The target is Protein regulator of cytokinesis 1 from Sciurus carolinensis, possibly a single domain of it.

Target sequence: MKKVIEAIRVELARYWNQCFYSQEQRQVFAPYYAEDYTENLLQLHDAEIVWLRNYYEVHKELFEGVQKWEESWRLFLEFERKASDPSRFTNQGGNLLKEEKQ

Starting nanobody (VHH), numbered sequentially rather than by an antibody scheme: QVQLVETGGGSVQAGDSLTLSCAASERLSDDAYLGWYRQVPGKEREPVAALRSADGVTNYADSVEGRFTISRDNAKNTMYLRMSSLKPEDTAVYYCAALDQTLDRIPSAYWGQGTQVTVSS

Backbone model:
């Protein structure tokens, strides 16, 4: 039962990302954080993933459009940031190493 | 709960301009994602233009780049799609859409009912 609930949790997180859930919105499904792996907990998770998959599918064109635009904006901003930050090429010591570990 | 209503569709000639409006029944959040999609019969809706409310950044499908402009008027809760140099290939049902993050338990996706745009050669 624990393995199945944990597999559903992985799928929930994937769909939450695809539907642009905030951290506050993810916390609304409180059973996600429960550690009592009961049949009732499994039923709650199964109901939630069934609902969330359908929500994604009903609005798939919108979510995919937003994802496409966000990816384009992210790549453009990353290019602009890299072009304006020459310190990335100078290989600065400890502070740069800490940032790279993140 | 929010309703989106498109207006401004119609029949025009190739080369004409047309502006679509999308009125929201309630104020959307300052970080809402706004967009226009279009659908040719038998195909899925495709994204045409998008506006990220938080910073005002826009993006467009390659096929409309330079011809279409998305904008908004927050005082009227209305967004617009100004279409210029229209082509027969732009003939479609146009839908406005919004993804609103703030105040809801889940991200809220809204669609308008669509407005027909027909461009004759």
């Amino acid at each position: 039962m624990k393995k199945v609930i944990e597999a559903i949790r992985v799928e929930l997180a994937r769909y939450w990302n695809q539907c642009f859930y905030s951290q506050e919105q993810r916390q609304v499904f409180a059973p996600y954080y429960a550690e009592d792996y009961t049949e009732n907990l499994l039923q709650l998770h199964d109901a939630e993933i069934v609902w969330l998959r359908n929500y994604y599918e009903v609005h798939k064109e919108l979510f995919e459009g937003v994802q496409k635009w966000e990816e384009s904006w992210r790549l453009f901003l990353e290019f602009e940031r890299k072009a304006s930050d020459p310190s990335r090429f100078t290989n600065q010591g400890g502070n740069l190493l800490k940032e790279e570990k993140q | 709960q929010v309703q989106l209503v498109e207006t401004g569709g119609g029949s025009v000639q190739a080369g004409d301009s047309l502006t679509l409006s999308c009125a929201a029944s309630e104020r959307l959040s300052d970080d809402a994602y706004l967009g226009w999609y279009r659908q040719v019969p038998g195909k899925e809706r495709e994204p045409v233009a998008a506006l990220r409310s938080a910073d005002g950044v826009t993006n467009y499908a390659d096929s409309v780049e330079g011809r279409f402009t998305i904008s908004r008027d927050n005082a009227k809760n209305t967004m617009y799609l100004r279409m210029s140099s229209l082509k027969p290939e732009d003939t479609a049902v146009y839908y406005c859409a919004a993804l609103d993050q703030t105040l809801d338990r889940i991200p809220s996706a809204y669609w308008g009912q669509g407005t027909q745009v027909t461009v004759s050669s």

All structures and binding outcomes here are computational predictions, and none comes from an experiment.

## Mutant 1

Leu51Val + Pro107Trp seems to diminish predicted affinity sharply. In the parent, the starting nanobody, Pro107 of CDR3 rests against target Tyr21 and Gln25, and its backbone hydrogen-bonds to Tyr55. Leu51 of CDR2 only grazes target Trp73. The mutant cannot be placed reliably. Tryptophan may be too bulky for the proline's site, but the two effects are not separated.

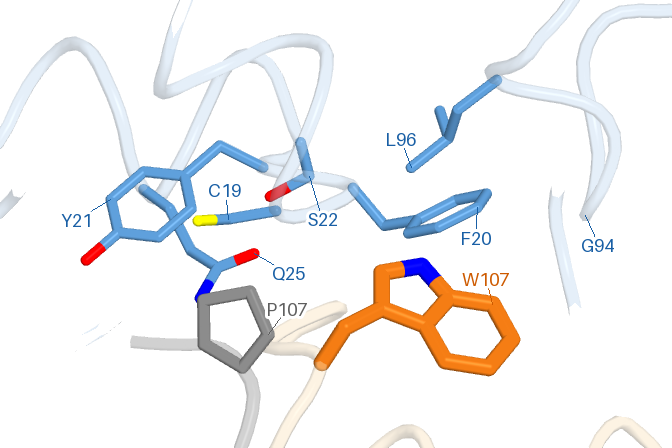
Pro107Trp near target Phe20, Tyr21 and Gln25, with the old side chain gray, the new one orange and target residues blue. Only one of the repeated predictions is pictured each time, with dashes for its possible hydrogen bonds; only those that persist from model to model count as bonds in the text.

## Mutant 2

Val57Ile + Asp104Ile is expected to weaken binding. In CDR2, Ile57 meets target Trp73 just as valine does. In CDR3, the backbone hydrogen bond from Asp104 to target Gln25 gives way to contact between Ile104 and target Glu24. Trading a hydrogen bond for a nonpolar group beside an acid may explain the loss.

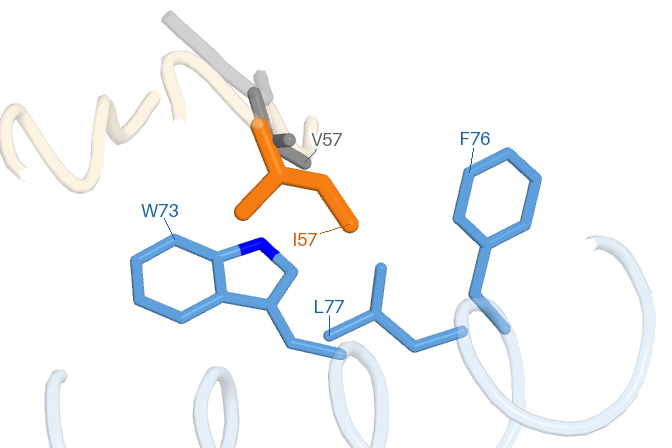
Val57Ile with target Trp73, Phe76 and Leu77.

## Mutant 3

Relative to the parent, Ala98Val + Leu99Gln + Arg105Asn makes the predicted interaction much weaker. Among these CDR3 residues, Leu99 sits against target Phe20, Phe63 and Val66, Arg105 lies along Val28, and Ala98 brushes Leu62. No dependable complex emerges for the mutant. A polar amide probably suits the hydrophobic surroundings of Leu99 poorly, although the other substitutions may contribute.

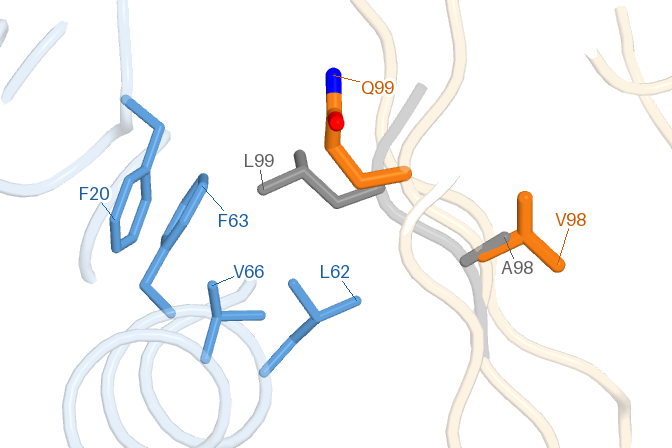
Leu99Gln and Ala98Val, overlaid on the parent's pose, with target Phe20, Leu62, Phe63 and Val66.

## Mutant 4

As a result of Arg52Leu + Leu99Phe, predicted affinity decreases. Leu52 in CDR2 keeps contact with target Trp73 but cannot form the arginine's salt bridge to Glu70. Phe99 retains target Phe20 and Phe63 and exchanges Val66 for Leu62. Despite new contacts elsewhere, binder Asp104 loses its bond to target Gln25 and binder Ile106 leaves Tyr55, suggesting that the larger ring may displace CDR3.

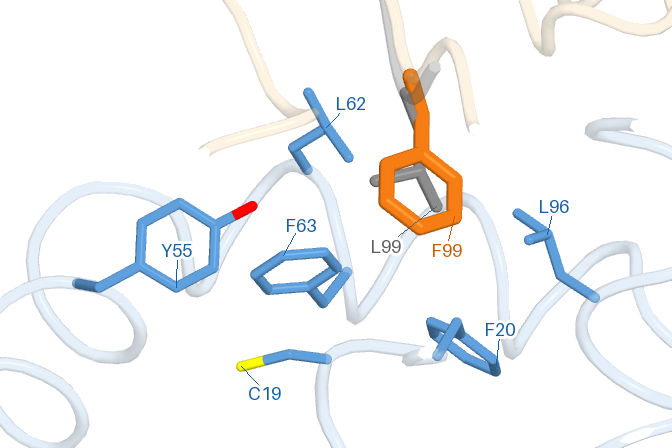
Leu99Phe with target Phe20, Leu62 and Phe63, the parent overlaid on the mutant's pose.

## Mutant 5

Thr58Ile + Ile106Asp seems to reduce modelled affinity severely. The parent's Ile106 nestles among target Tyr21, Trp51 and Tyr55, with a backbone hydrogen bond to Gln25, while Thr58 in CDR2 hardly reaches target Trp73. The mutant's position on the target is unresolved. A short, charged side chain would be costly to bury among aromatic rings, making Asp106 the likelier cause.

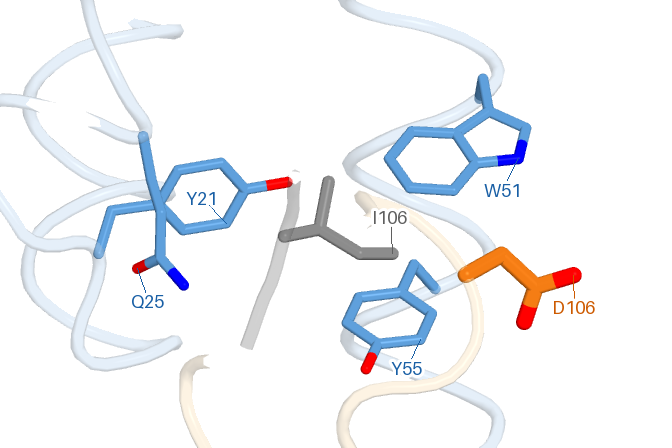
Ile106Asp, overlaid on the parent's pose, with target Tyr21, Gln25, Trp51 and Tyr55.

## Mutant 6

Tyr33Gly + Leu51Arg + Asn59Val is expected to weaken binding greatly. Tyr33 in CDR1 covers target Val66, Glu70 and Trp73, and Asn59 in CDR2 lies against target Trp69 and Trp73. Leu51 is marginal to the interface. No credible binding mode remains. Glycine removes a broad aromatic surface and Arg51 could disturb the nanobody's own packing, but the cause is not isolated.

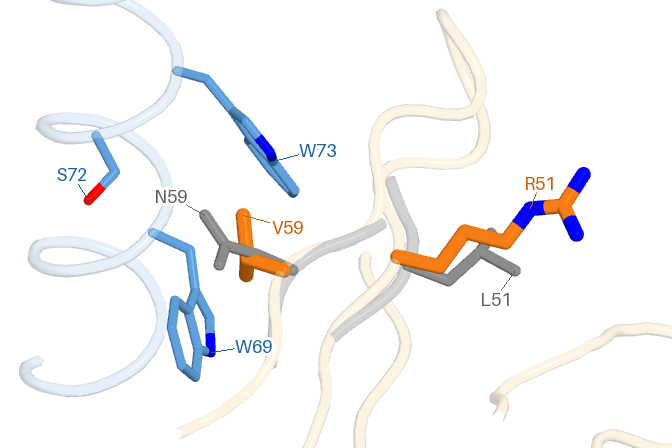
Asn59Val and Leu51Arg, overlaid on the parent's pose, with target Trp69, Ser72 and Trp73.

## Mutant 7

Relative to the parent, Arg105Ser + Ile106Leu makes the computed interaction weaker. Ser105 gives up target Val28 and only skims Gln25. Leu106 keeps target Tyr21 but moves from Trp51 and Tyr55 toward Gln25 and Val28. Binder Pro107 shifts off target Tyr21 and Gln25, and the backbone bonds from positions 104 and 106 to Gln25 disappear. The loop appears to rearrange, so hydrophobicity alone may not suffice at 106.

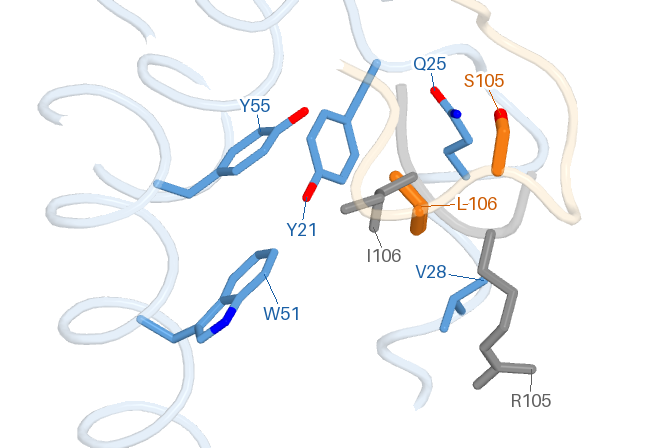
Ile106Leu and Arg105Ser with target Tyr21, Val28, Trp51 and Tyr55.

## Mutant 8

As a result of Val57Phe + Gln101Leu + Arg105Thr, predicted affinity increases, and this mutant becomes the parent. Phe57 extends beyond target Trp73 to Phe76. Leu101 in CDR3 replaces a hydrogen bond to the backbone of target Phe20 with nonpolar contact, keeping its own backbone bond to Gln25. Thr105 touches target Val28 more lightly than arginine.

Binder Asn59 also gains a hydrogen bond to target Ser72, and framework Glu44 is no longer close to the like-charged target Glu61. Better coverage of aromatic residues is a plausible benefit, though no substitution can be credited alone.

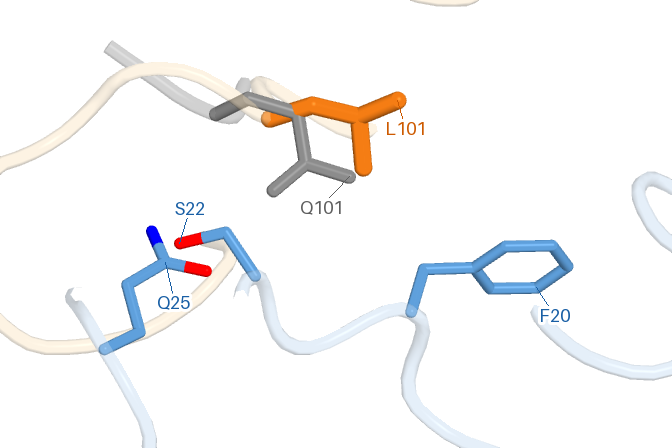
Gln101Leu with target Phe20, Ser22 and Gln25.

## Mutant 9

Tyr33Leu + Leu99Gln seems to lower predicted affinity steeply. The parent's Tyr33 contacts target Val66 and Trp73 and hydrogen-bonds to Glu70, a bond that a leucine side chain cannot supply. Leu99 fills the patch formed by target Phe20, Leu62, Phe63 and Val66. As in mutant 3, a design carrying Gln99 has no reliable placement, consistent with a need for a nonpolar residue there.

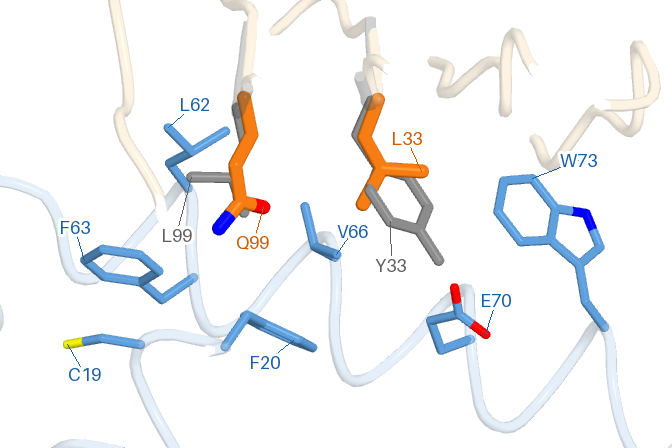
Leu99Gln and Tyr33Leu, overlaid on the parent's pose, with target Phe20, Phe63, Val66 and Glu70.

## Mutant 10

Thr58Val + Leu103Gly is expected to improve binding, and both substitutions are carried forward. Leu103 in CDR3 has no consistent target contact, whereas Gly103 forms a backbone hydrogen bond to target Gln25, perhaps because glycine lets the loop turn more freely. Val58 loses the threonine's backbone bond to target Trp73 and only brushes Trp69. Binder Tyr33, Arg52 and Phe57 all gain contact with that Trp69, while binder Pro47 leaves it and Ala109 loses its bond to target Tyr55.

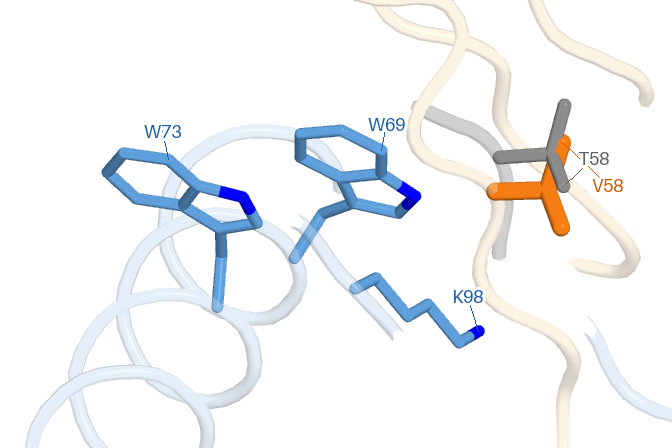
Thr58Val with target Trp69, Trp73 and Lys98.

## Mutant 11

Relative to the parent, Leu99Met + Ile106Ser makes the modelled interaction far weaker. The pair alters both hydrophobic anchors of CDR3: Leu99 against target Phe20, Leu62, Phe63 and Val66, and Ile106 against target Tyr21, Trp51 and Tyr55. The resulting complex is too uncertain to interpret. Methionine is a fairly conservative replacement, so the small, polar serine is the stronger suspect.

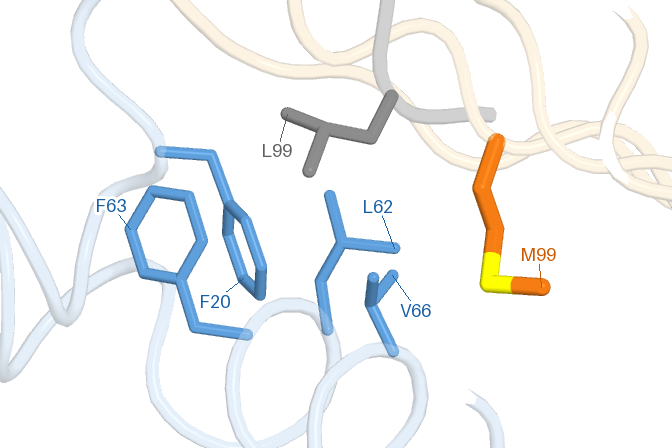
Leu99Met with target Phe20, Leu62, Phe63 and Val66.

## Mutant 12

As a result of Ala50Ile + Ala54Arg, computed affinity increases, and the mutant becomes the parent. Both positions are in CDR2. Ala50 contacts only target Trp69, while Ile50 also reaches Gly65, where the lack of a side chain probably leaves room for a larger partner. Framework Arg45 gains a backbone hydrogen bond to target Glu61. Neither alanine nor arginine at 54 engages the target consistently, so the contacts point to Ile50 without excluding an indirect role for Arg54.

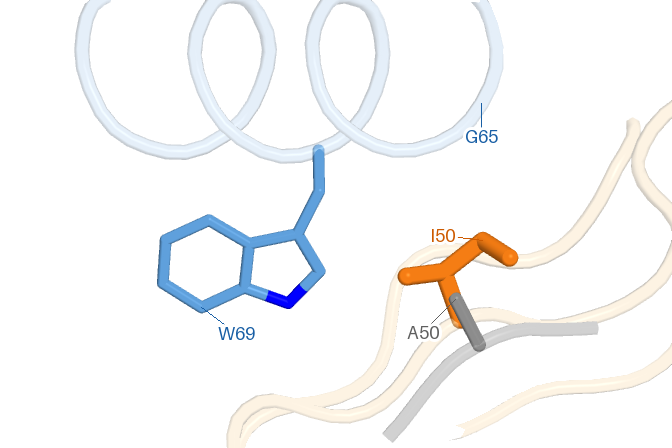
Ala50Ile with target Gly65 and Trp69.

## Mutant 13

Asp55Tyr + Ala109Gln seems to diminish predicted affinity greatly. In the parent, Asp55 of CDR2 has only glancing contact with target Trp69 and Trp73, and Ala109 of CDR3 sits against target His59. The mutant finds no convincing placement. Either larger side chain could crowd the interface or alter its loop, and the contacts do not settle which.

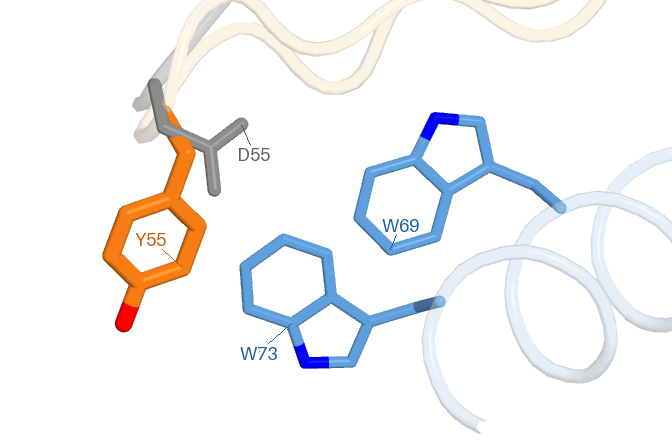
Asp55Tyr, overlaid on the parent's pose, with target Trp69 and Trp73.

## Mutant 14

Tyr33Gln + Phe57His + Val58Leu is expected to weaken binding substantially. Gln33 loses target Trp69 and the hydrogen bond to Glu70, and scarcely meets Val66. His57 merely grazes target Trp73, whereas Phe57 spans Trp69, Trp73 and Phe76 and bonds to Trp69 through its backbone. Leu58 makes no lasting contact. The nanobody shifts, and its framework Tyr37 leaves target Glu61 and Gly65. More polar side chains at 33 and 57 probably cover the tryptophans poorly.

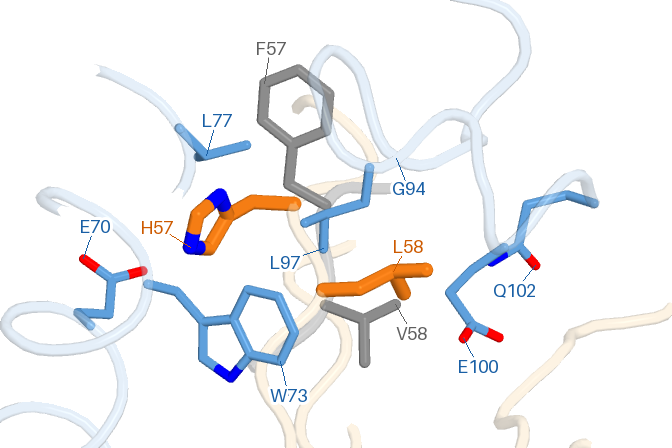
Phe57His and Val58Leu with target Glu70, Trp73 and Leu77, the parent overlaid on the mutant's pose.

## Mutant 15

Relative to the parent, Ile106Arg + Ser108Leu makes the predicted interaction neither stronger nor weaker, and it is not adopted. Arg106 keeps the isoleucine's contacts with target Tyr21, Trp51 and Tyr55, and binder position 108 stays at the margin of Tyr55. Arginine's long aliphatic stem and flat cationic tip can both lie against aromatic rings, which may explain why it fares better than the aspartate and serine tried earlier.

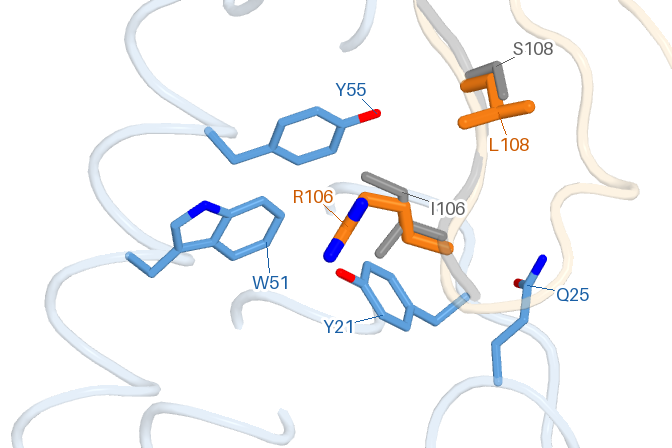
Ile106Arg and Ser108Leu with target Tyr21, Trp51 and Tyr55.

## Mutant 16

As a result of Leu101Pro + Gly103Ala + Ser108Asp, modelled affinity decreases. Binder positions 101 and 103 keep their backbone bonds to target Gln25, and 108 remains peripheral to target Tyr55. The only contact lost is between binder Thr105 and target Val28. Proline and alanine may restrict the loop unfavorably, but the contacts explain little of the decline.

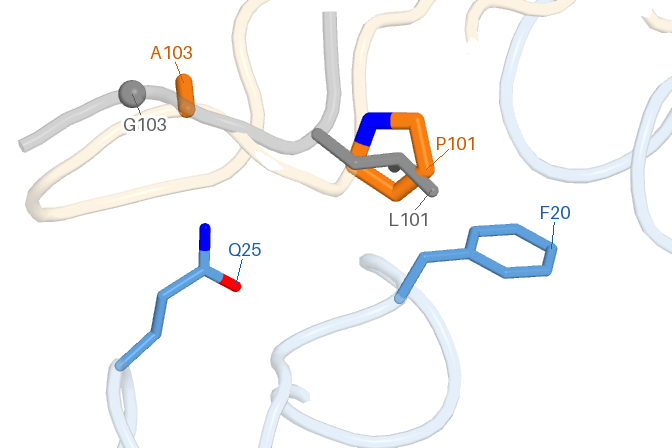
Leu101Pro and Gly103Ala with target Phe20 and Gln25.

## Mutant 17

Gly56Arg + Leu99Val seems to reduce predicted affinity. Val99 keeps target Leu62 but loses Phe20, Phe63 and Val66, probably because it is too short to fill the patch. In CDR2, Arg56 adds a backbone-to-backbone hydrogen bond with target Leu97, where glycine has no regular partner. Binder Leu101 gains contact with target Phe20 and Arg45 bonds to the backbone of target Val58, but these additions apparently do not compensate.

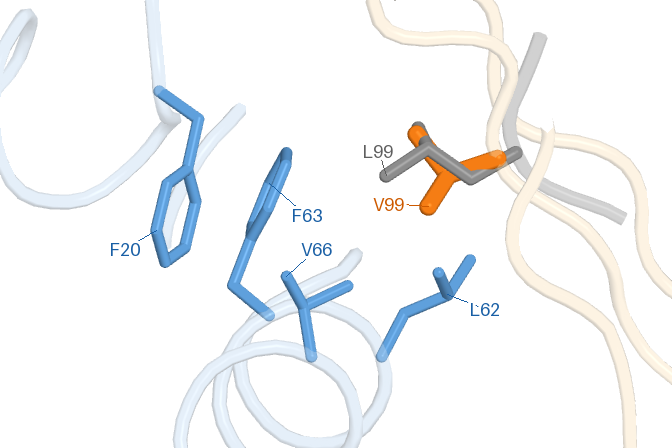
Leu99Val with target Phe20, Leu62, Phe63 and Val66.

## Mutant 18

Phe57Val + Val58Thr is expected to leave binding as is, and the parent is retained. Both substitutions restore starting residues. Val57 gives up target Phe76 but keeps Trp69, Trp73 and the backbone bond to Trp69. Thr58 stays at the edge of target Trp69, and binder Asn59 loses contact with target Ser72. In this background, the reach to Phe76 appears dispensable, which cautions against crediting the earlier gains to Phe57 or Val58.

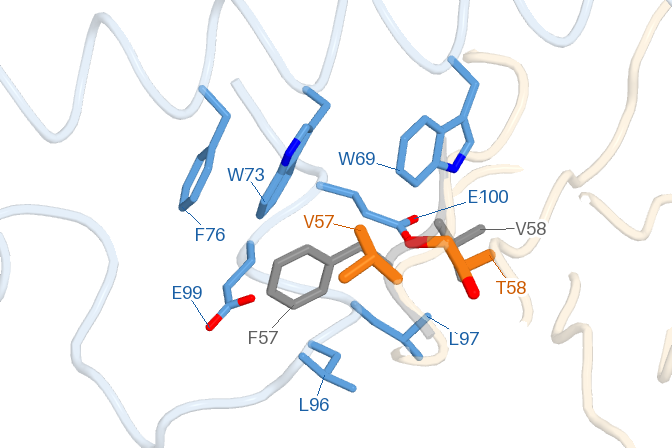
Phe57Val and Val58Thr with target Trp69, Trp73 and Phe76.

## Mutant 19

Relative to the parent, Val58Thr + Leu101Arg makes the computed interaction weaker. Arg101 keeps the backbone bond to target Gln25, lies against target Phe20 and hydrogen-bonds to its backbone. Binder Ile106 also bonds to Gln25. Thr58 again only brushes target Trp69, and Asn59 again loses target Ser72. Because Thr58 is tolerated in mutant 18, Arg101 is the likelier cause, although its added contacts do not explain a loss.

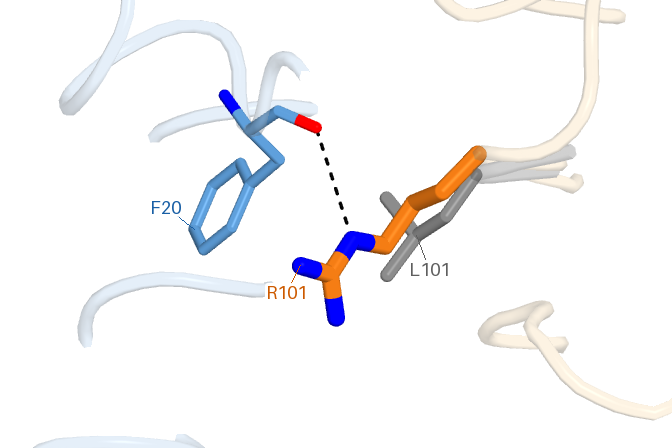
Leu101Arg with target Phe20.

## Final design and target preferences

The best design is mutant 12, which carries Ala50Ile + Ala54Arg + Val57Phe + Thr58Val + Gln101Leu + Leu103Gly + Arg105Thr. Its interface is modelled with confidence, and it is predicted to bind much better than the starting nanobody.

Final sequence: QVQLVETGGGSVQAGDSLTLSCAASERLSDDAYLGWYRQVPGKEREPVAILRSRDGFVNYADSVEGRFTISRDNAKNTMYLRMSSLKPEDTAVYYCAALDLTGDTIPSAYWGQGTQVTVSS

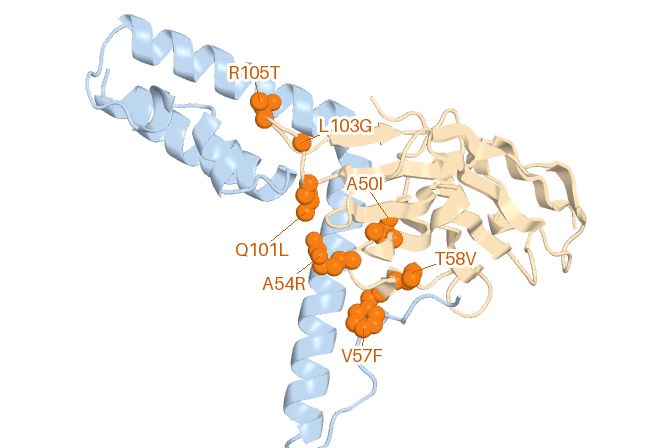
The final complex, with the target pale blue, the binder pale orange and side chains that differ from the start as orange spheres.

The predictions favor a CDR3 with two anchors. Position 99 does best as leucine against target Phe20, Leu62, Phe63 and Val66; every mutant with glutamine, phenylalanine, methionine or valine there fares worse, though always alongside other substitutions. Position 106 suits isoleucine or arginine against target Tyr21, Trp51 and Tyr55. Around them, Leu101 and Gly103 present backbone to target Gln25, Pro107 bonds to Tyr55 and Ala109 fits against His59.

On the target's Trp69 and Trp73 face, the predictions favor Tyr33, with its hydrogen bond to Glu70, isoleucine at 50 over Gly65, and phenylalanine or valine at 57, supported by Arg52 and Asn59. Framework Tyr37, Arg45 and Trp111, never varied, surround target Glu61 and Leu62, with Arg45 supplying a salt bridge.

The changes to avoid, as far as these combined substitutions show, are short polar side chains or leucine at 106, any replacement of Leu99 or Tyr33 tried here, and added bulk at 107 or 109. Extra contacts at the periphery do not by themselves predict tighter binding.